The surface this nanobody covers is a stretch of β-sheet and its adjoining loops, where phenylalanines and small aliphatic side chains lie among polar groups and accessible backbone. It belongs to the molybdopterin synthase sulfur carrier subunit from Pseudomonadota. Every structure and binding outcome here is computed rather than measured.

Target sequence: MVKILFFGDLVDTLGMASDEIELQPDVTDVERLLFVLSRRGEMWKKMLLGNPKLSVTVNKQFAEKSSAVKDGDEIALVGFAVA

Starting nanobody: EVQLVESGGGLVQPGGSLRLSCAASGRTSGFIMMAWYRQAPGKGRELVAGIIARVLEAYADSVKGRFTISRDNAKNTLYLQMNSLRPEDTAVYYCVAIDRSNSLFLWGNEPGFDYWGQGTLVTVSS

The predicted pose of the binder on its target:
């Protein structure tokens, strides 16, 4: 299980402040995690894929697409709507 | 006009502590991130720690566990508590702020730094 926290405009645009999900075996980095979440809907896709105003942390460290994720991690997603 | 003014730098022995302050003034309501960058002699700039969306702390791997970032919203002041200092922490430390108009780092973009302080020198040496 990983815990996901949402910040910035994401709480209102995605409709939740937190989530907890089980990682499938092939979800080993931030990019794959974002892809899985994006399949929830078009707003998820818009805000999590291709949004230049998105930032991610893993266990309070600055993260990038290739940063690893594993069971027990805390993932924060910070996003702001593009005007 | 926005101004960022750093203080608290100085000379300290390895293993010591310093606390940096950054007083922000002017129109700060649009900030999506405040952070500390550092530049060591002969090296590129390094993002050290930041507060994103006013609440989310994040750190570079090299300082995690030793440095703590915090913000006093009433005083509009950003702090960096630096403990267990090492010679490789020697650098000029800059307070920076990012406006809502700029990108964040995930998609290969470095954050745009709309505002910079003047820098404060931290020297860690015997």
């Amino acid at each position: 299980m990983v815990k996901i926290l949402f910040f910035g405009d994401l709480v209102d645009t995605l409709g939740m402040a937190s989530d907890e999900i089980e990682l499938q075996p092939d979800v080993t980095d931030v990019e794959r995690l974002l892809f899985v979440l994006s399949r929830r809907g078009e707003m998820w896709k818009k805000m999590l894929l291709g949004n230049p105003k998105l930032s991610v942390t893993v266990n309070k460290q600055f993260a990038e697409k290739s940063s690893a994720v594993k069971d027990g991690d805390e993932i924060a997603l910070v996003g702001f709507a593009v005007a | 006009e926005v101004q960022l003014v750093e203080s608290g730098g100085g000379l300290v022995q390895p293993g010591g502590s310093l606390r940096l302050s950054c007083a922000a003034s002017g129109r700060t309501s649009g900030f999506i991130m405040m952070a500390w960058y550092r530049q060591a002699p002969g090296k590129g700039r390094e993002l050290v720690a930041g507060i994103i969306a006013r609440v989310l702390e994040a750190y570079a791997d090299s300082v995690k566990g030793r440095f703590t970032i915090s913000r006093d919203n009433a005083k509009n002041t950003l702090y960096l508590q630096m403990n267990s200092l090492r010679p490789e922490d020697t650098a000029v430390y800059y307070c920076v702020a990012i406006d809502r108009s700029n990108s964040l780092f995930l998609w290969g973009n470095e954050p745009g730094f709309d505002y910079w302080g003047q820098g404060t020198l931290v020297t860690v040496s015997s």

Numbering runs sequentially along each chain, not by an antibody scheme. At the start, the binder's CDR2 lies against target Phe7, Ala76 and Val78, CDR1 touches target Phe62 and Phe80, and CDR3 follows the target segment from Lys53 to Val56.

With Val55Glu+Leu106Asn in place, the first mutant is predicted to bind better than the starting design. In CDR2, Glu55 rests against target Phe7 as the valine did. In CDR3, Asn106 trades the leucine's contact with target Val56 for hydrogen bonds to the backbone of target Pro52 and Leu54, while binder Trp107 leaves target Lys65 and settles along the strand from Ser55 to Thr57. An amide suits exposed backbone, but neither edit can be credited alone. Both are carried forward.

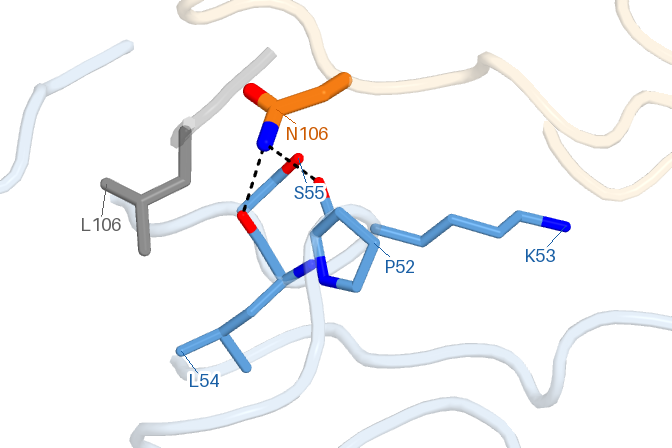
Leu106Asn near target Pro52 and Leu54, with the old binder laid onto the new pose, the old side chain gray, the new one orange and target residues blue. These views use one predicted model apiece and draw its polar contacts as dashes; a bond that most other predictions lack is treated as absent in the text.

For Leu56Met+Phe105Val, modelled binding is weaker than that of the best design so far. Met56 in CDR2 keeps target Phe7 and Ala76 and adds Thr57. Val105 in CDR3 contacts target Lys53 and makes a backbone hydrogen bond to Ser55, residues the phenylalanine only grazed. However, binder Asn106 loses its hydrogen bonds and binder Met33 leaves target Phe62, which may outweigh the gains. The pair is dropped.

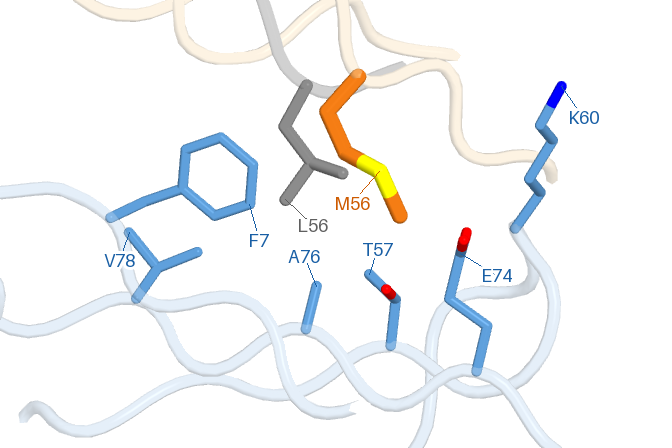
Leu56Met beside target Phe7, Thr57 and Ala76.

With Ile52Phe+Asn102Arg+Phe105Trp, the binder is expected to hold the target far less firmly. Beforehand, binder Ile52 touches target Val78 and binder Asn102 makes a backbone hydrogen bond to target Lys53. The mutant cannot be placed reliably, so there are no new contacts to read. Crowding by three larger side chains is only a guess, and none is kept.

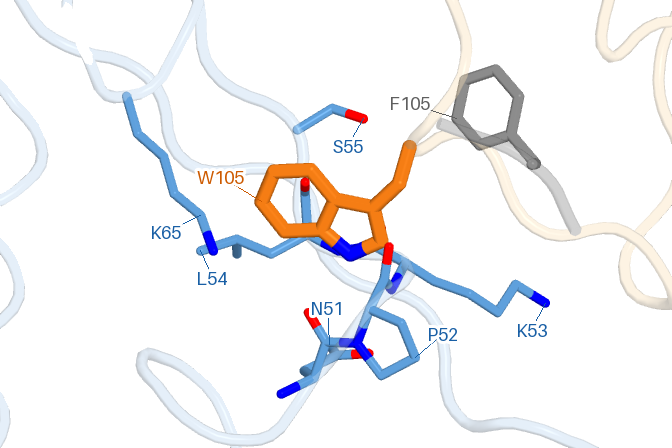
Phe105Trp near target Pro52, Lys53 and Ser55, with the mutant laid onto the earlier design's pose.

Trp107Ile brings a decline in predicted affinity. The CDR3 tryptophan covers target Ser55, Val56, Thr57 and Phe62 and hydrogen-bonds to the backbone of Val56 and Ala63. Isoleucine reaches only target Ser55 and Phe62, probably because it is too small to span the patch, so tryptophan stays.

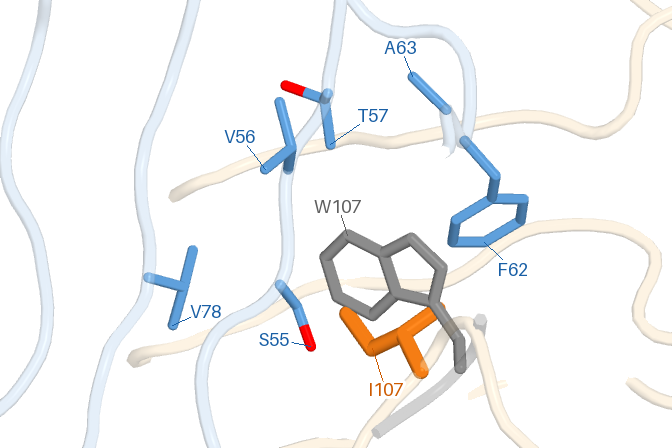
Trp107Ile against target Ser55, Val56, Thr57 and Phe62.

Following Ala53Leu, computed affinity increases. Alanine at this CDR2 position touches only target Phe7, whereas leucine also reaches Phe80, and binder Phe105 now meets that ring too. The longer side chain seems to join these hydrophobic groups into one cluster. The edit is carried forward.

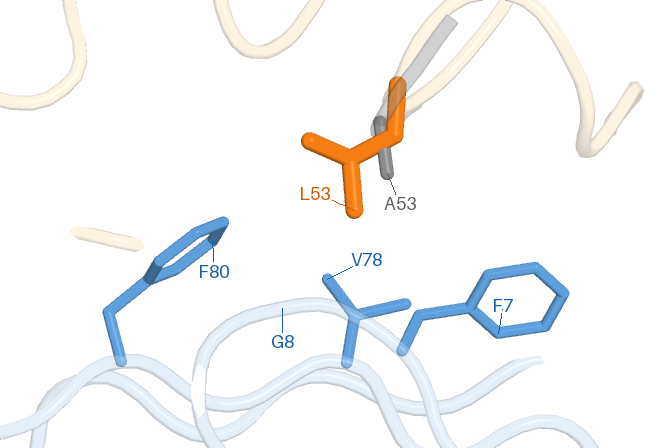
Ala53Leu with target Phe7 and Phe80.

With Ser103Pro in place, the binder is predicted to bind about as well as the best design so far. Either residue at this CDR3 position merely brushes target Lys53, leaving little to gain or lose, and the edit is not taken up.

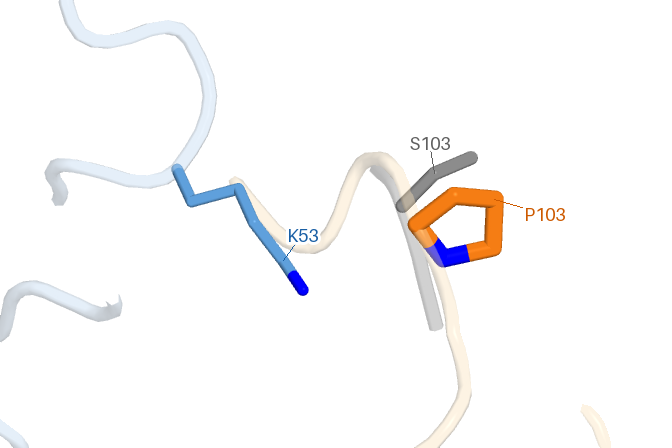
Ser103Pro beside target Lys53.

The Ile52Val mutant shows weaker modelled binding. This CDR2 residue still touches target Val78, so the contacts do not explain the drop, though losing a methyl group could loosen the fit. Isoleucine is retained.

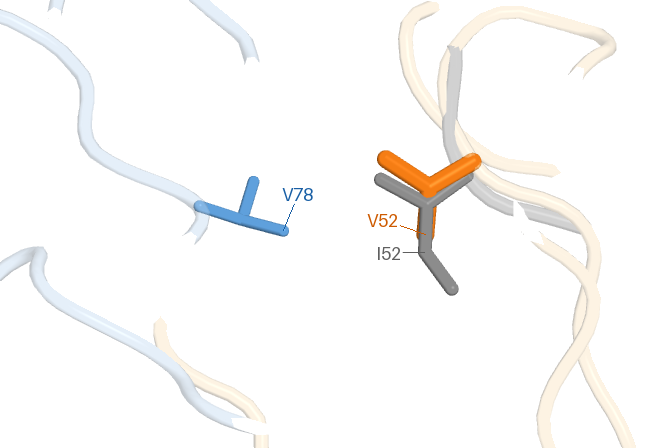
Ile52Val next to target Val78.

With Phe105Leu, the binder's predicted grip slackens. Leucine makes a backbone hydrogen bond to target Ser55 but gives up the phenylalanine's contact with target Phe80. That meeting of aromatic rings appears to be worth more, and phenylalanine stays.

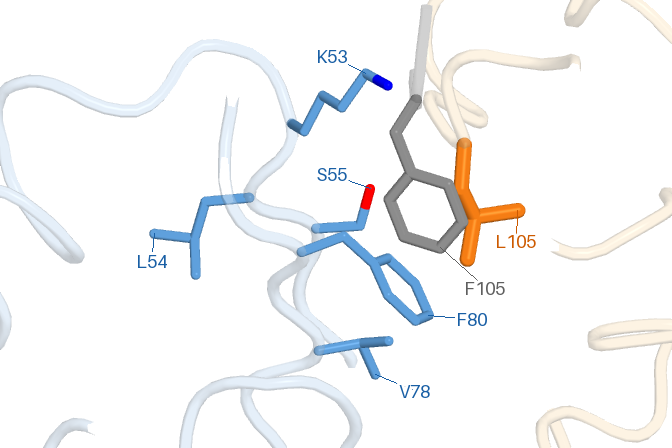
Phe105Leu near target Ser55, Val78 and Phe80.

Asn102Ser+Ser103Pro+Gly108Phe gives an improvement in computed affinity. Within CDR3, Ser102 preserves the backbone hydrogen bond to target Lys53, and Pro103 only skims the surface. Phe108 lies against target Phe62, Ala63 and Glu64, where glycine had no lasting contact. Nearby, binder Arg100 and Phe105 gain backbone hydrogen bonds to target Lys53 and Pro52 respectively, and binder Trp107 reaches target Val78. The new ring is a tempting explanation, but no mutant isolates it. All three edits are carried forward.

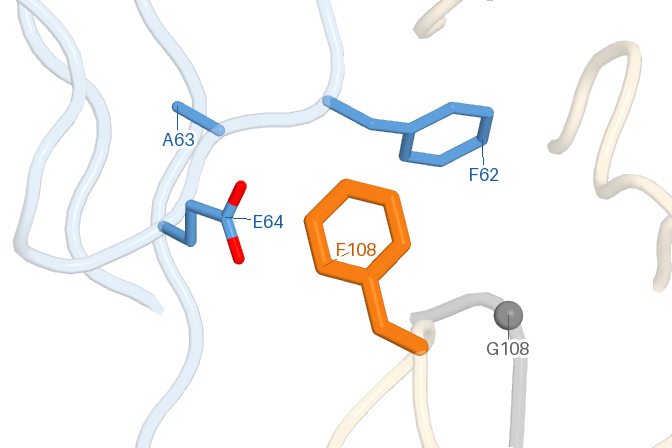
Gly108Phe alongside target Phe62, Ala63 and Glu64.

After Leu56Trp, expected affinity falls sharply. Tryptophan keeps the leucine's partners, target Phe7 and Ala76, adds Leu5, Lys60 and Glu74, and hydrogen-bonds to Thr57. Binder Glu57 even gains a salt bridge to target Lys60, although binder Trp107 loses its hydrogen bond to target Ala63. These contacts hardly account for so large a loss; perhaps the bulky indole strains the way CDR2 sits. Leucine remains.

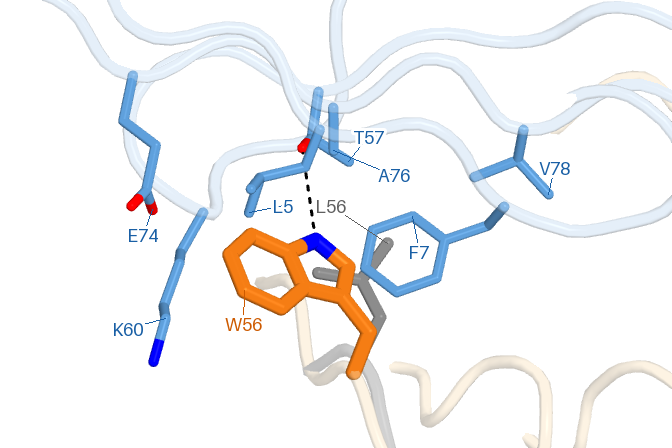
Leu56Trp among target Leu5, Phe7, Thr57, Lys60, Glu74 and Ala76.

With Phe105Gln in place, the binder is predicted to bind worse. In the best design so far, Phe105 nestles against target Lys53, Ser55, Val78 and Phe80, with backbone hydrogen bonds to Pro52 and Ser55. Glutamine touches only target Pro52, and binder Phe108 loses target Ala63. A flexible polar chain is presumably a poor substitute on this partly hydrophobic patch, and the edit is discarded.

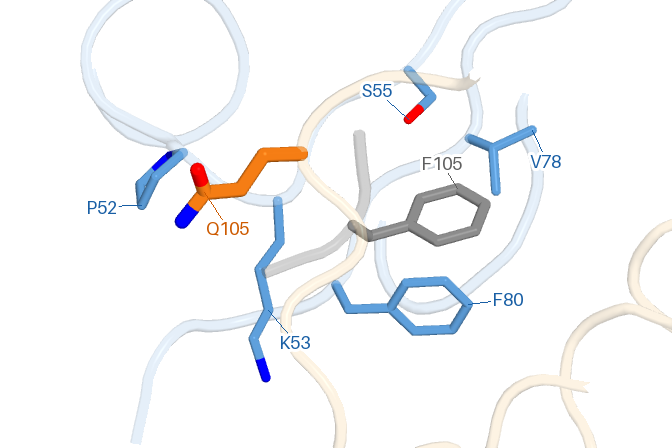
Phe105Gln with target Pro52, Lys53, Ser55, Val78 and Phe80.

For Leu53Gly+Phe105His, modelled binding is far weaker. Binder Gly53 gives up target Phe7 and Phe80, binder His105 retreats to target Pro52 alone, and binder Trp107 loses its hydrogen bonds to the target backbone. Both edits withdraw cover from target Phe80, which plausibly undoes the hydrophobic cluster, though their shares cannot be separated. Neither is kept.

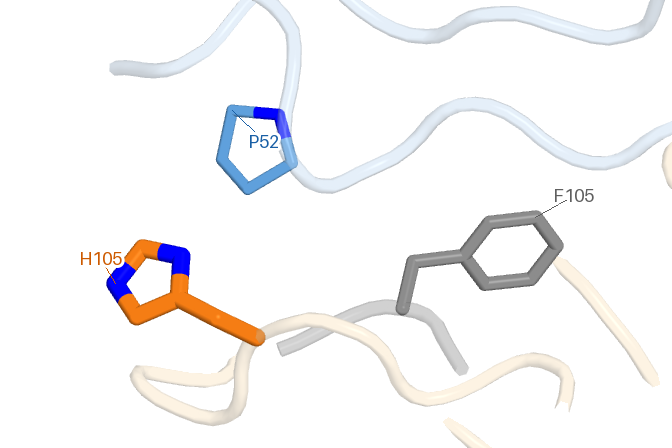
Phe105His near target Pro52, with the old binder laid onto the new pose.

With Pro111Glu, the binder is expected to hold the target more firmly. Neither residue at this CDR3 position makes a persistent target contact, and binder Arg100 actually loses its salt bridge to target Asp9 and its contacts with target Lys53 and Phe80. The contacts therefore leave the gain unexplained, although removing a proline might let the loop relax. The edit is carried forward.

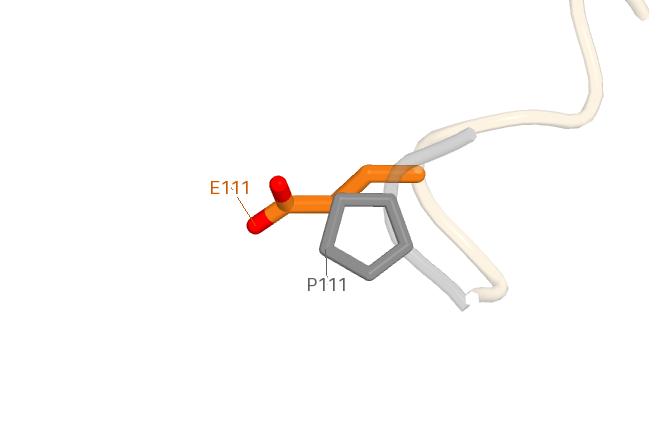
Pro111Glu, with no target residue close enough to be drawn.

Ile32Leu brings no real change in predicted affinity. Both isomers lean on target Phe80 from CDR1, apparently offering similar hydrophobic surface, so isoleucine stays.

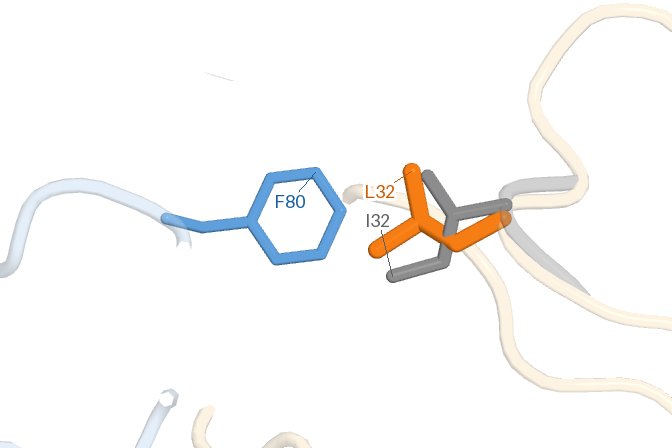
Ile32Leu beside target Phe80.

Following Trp107Met, computed affinity drops steeply. Methionine keeps target Ser55 and Phe62 but loses Val56, Thr57 and Val78, and a new contact from binder Ala58 to target Thr57 does not compensate. As with isoleucine here, hydrophobicity seems insufficient without the breadth of the indole. Tryptophan is retained.

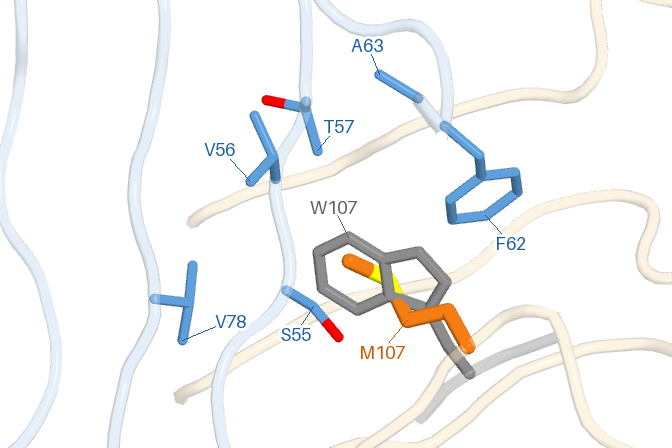
Trp107Met near target Ser55, Val56, Thr57, Phe62 and Val78.

With Ile32Val in place, predicted binding is about the same. The shorter side chain still reaches target Phe80, suggesting that this contact tolerates modest changes in size. The edit is not adopted.

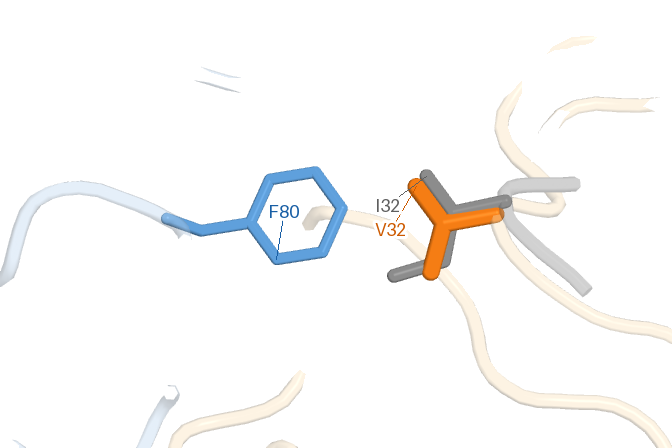
Ile32Val next to target Phe80.

The best design overall carries Ala53Leu+Val55Glu+Asn102Ser+Ser103Pro+Leu106Asn+Gly108Phe+Pro111Glu. It is predicted to bind far better than the start, and its interface is modelled with confidence.

Final sequence: EVQLVESGGGLVQPGGSLRLSCAASGRTSGFIMMAWYRQAPGKGRELVAGIILRELEAYADSVKGRFTISRDNAKNTLYLQMNSLRPEDTAVYYCVAIDRSSPLFNWFNEEGFDYWGQGTLVTVSS

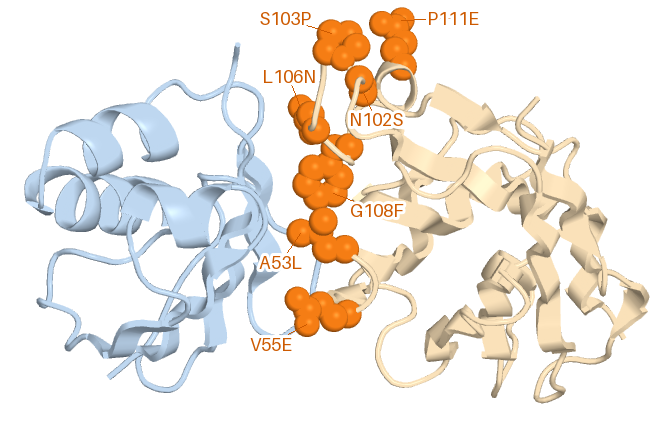
The whole final complex, with the target pale blue, the binder pale orange and side chains that differ from the start as orange spheres.

Against this target, the predictions favor closely fitted hydrophobic cover over its Phe7, Phe62, Val78 and Phe80. In the binder's CDR3, that means tryptophan at 107, spanning target Ser55 to Thr57 and Phe62, and phenylalanine at 105, reaching target Val78 and Phe80. In CDR2 they favor medium aliphatic side chains: Ile52 on target Val78, Leu53 bridging target Phe7 and Phe80, and Leu56 on target Phe7 and Ala76. Backbone pairing between binder Tyr59 and target Lys60 and Phe62 is present in both the starting and final designs.

Binder Glu55, Ser102, Pro103, Asn106 and Phe108 are favored only as members of combinations, and Glu111 without any steady contact, while binder position 32 accepts isoleucine, leucine or valine. The predictions argue against shrinking binder residues 52, 53 or 107, putting aliphatic or polar residues at 105, and forcing tryptophan into 56, even though it touches more of the target.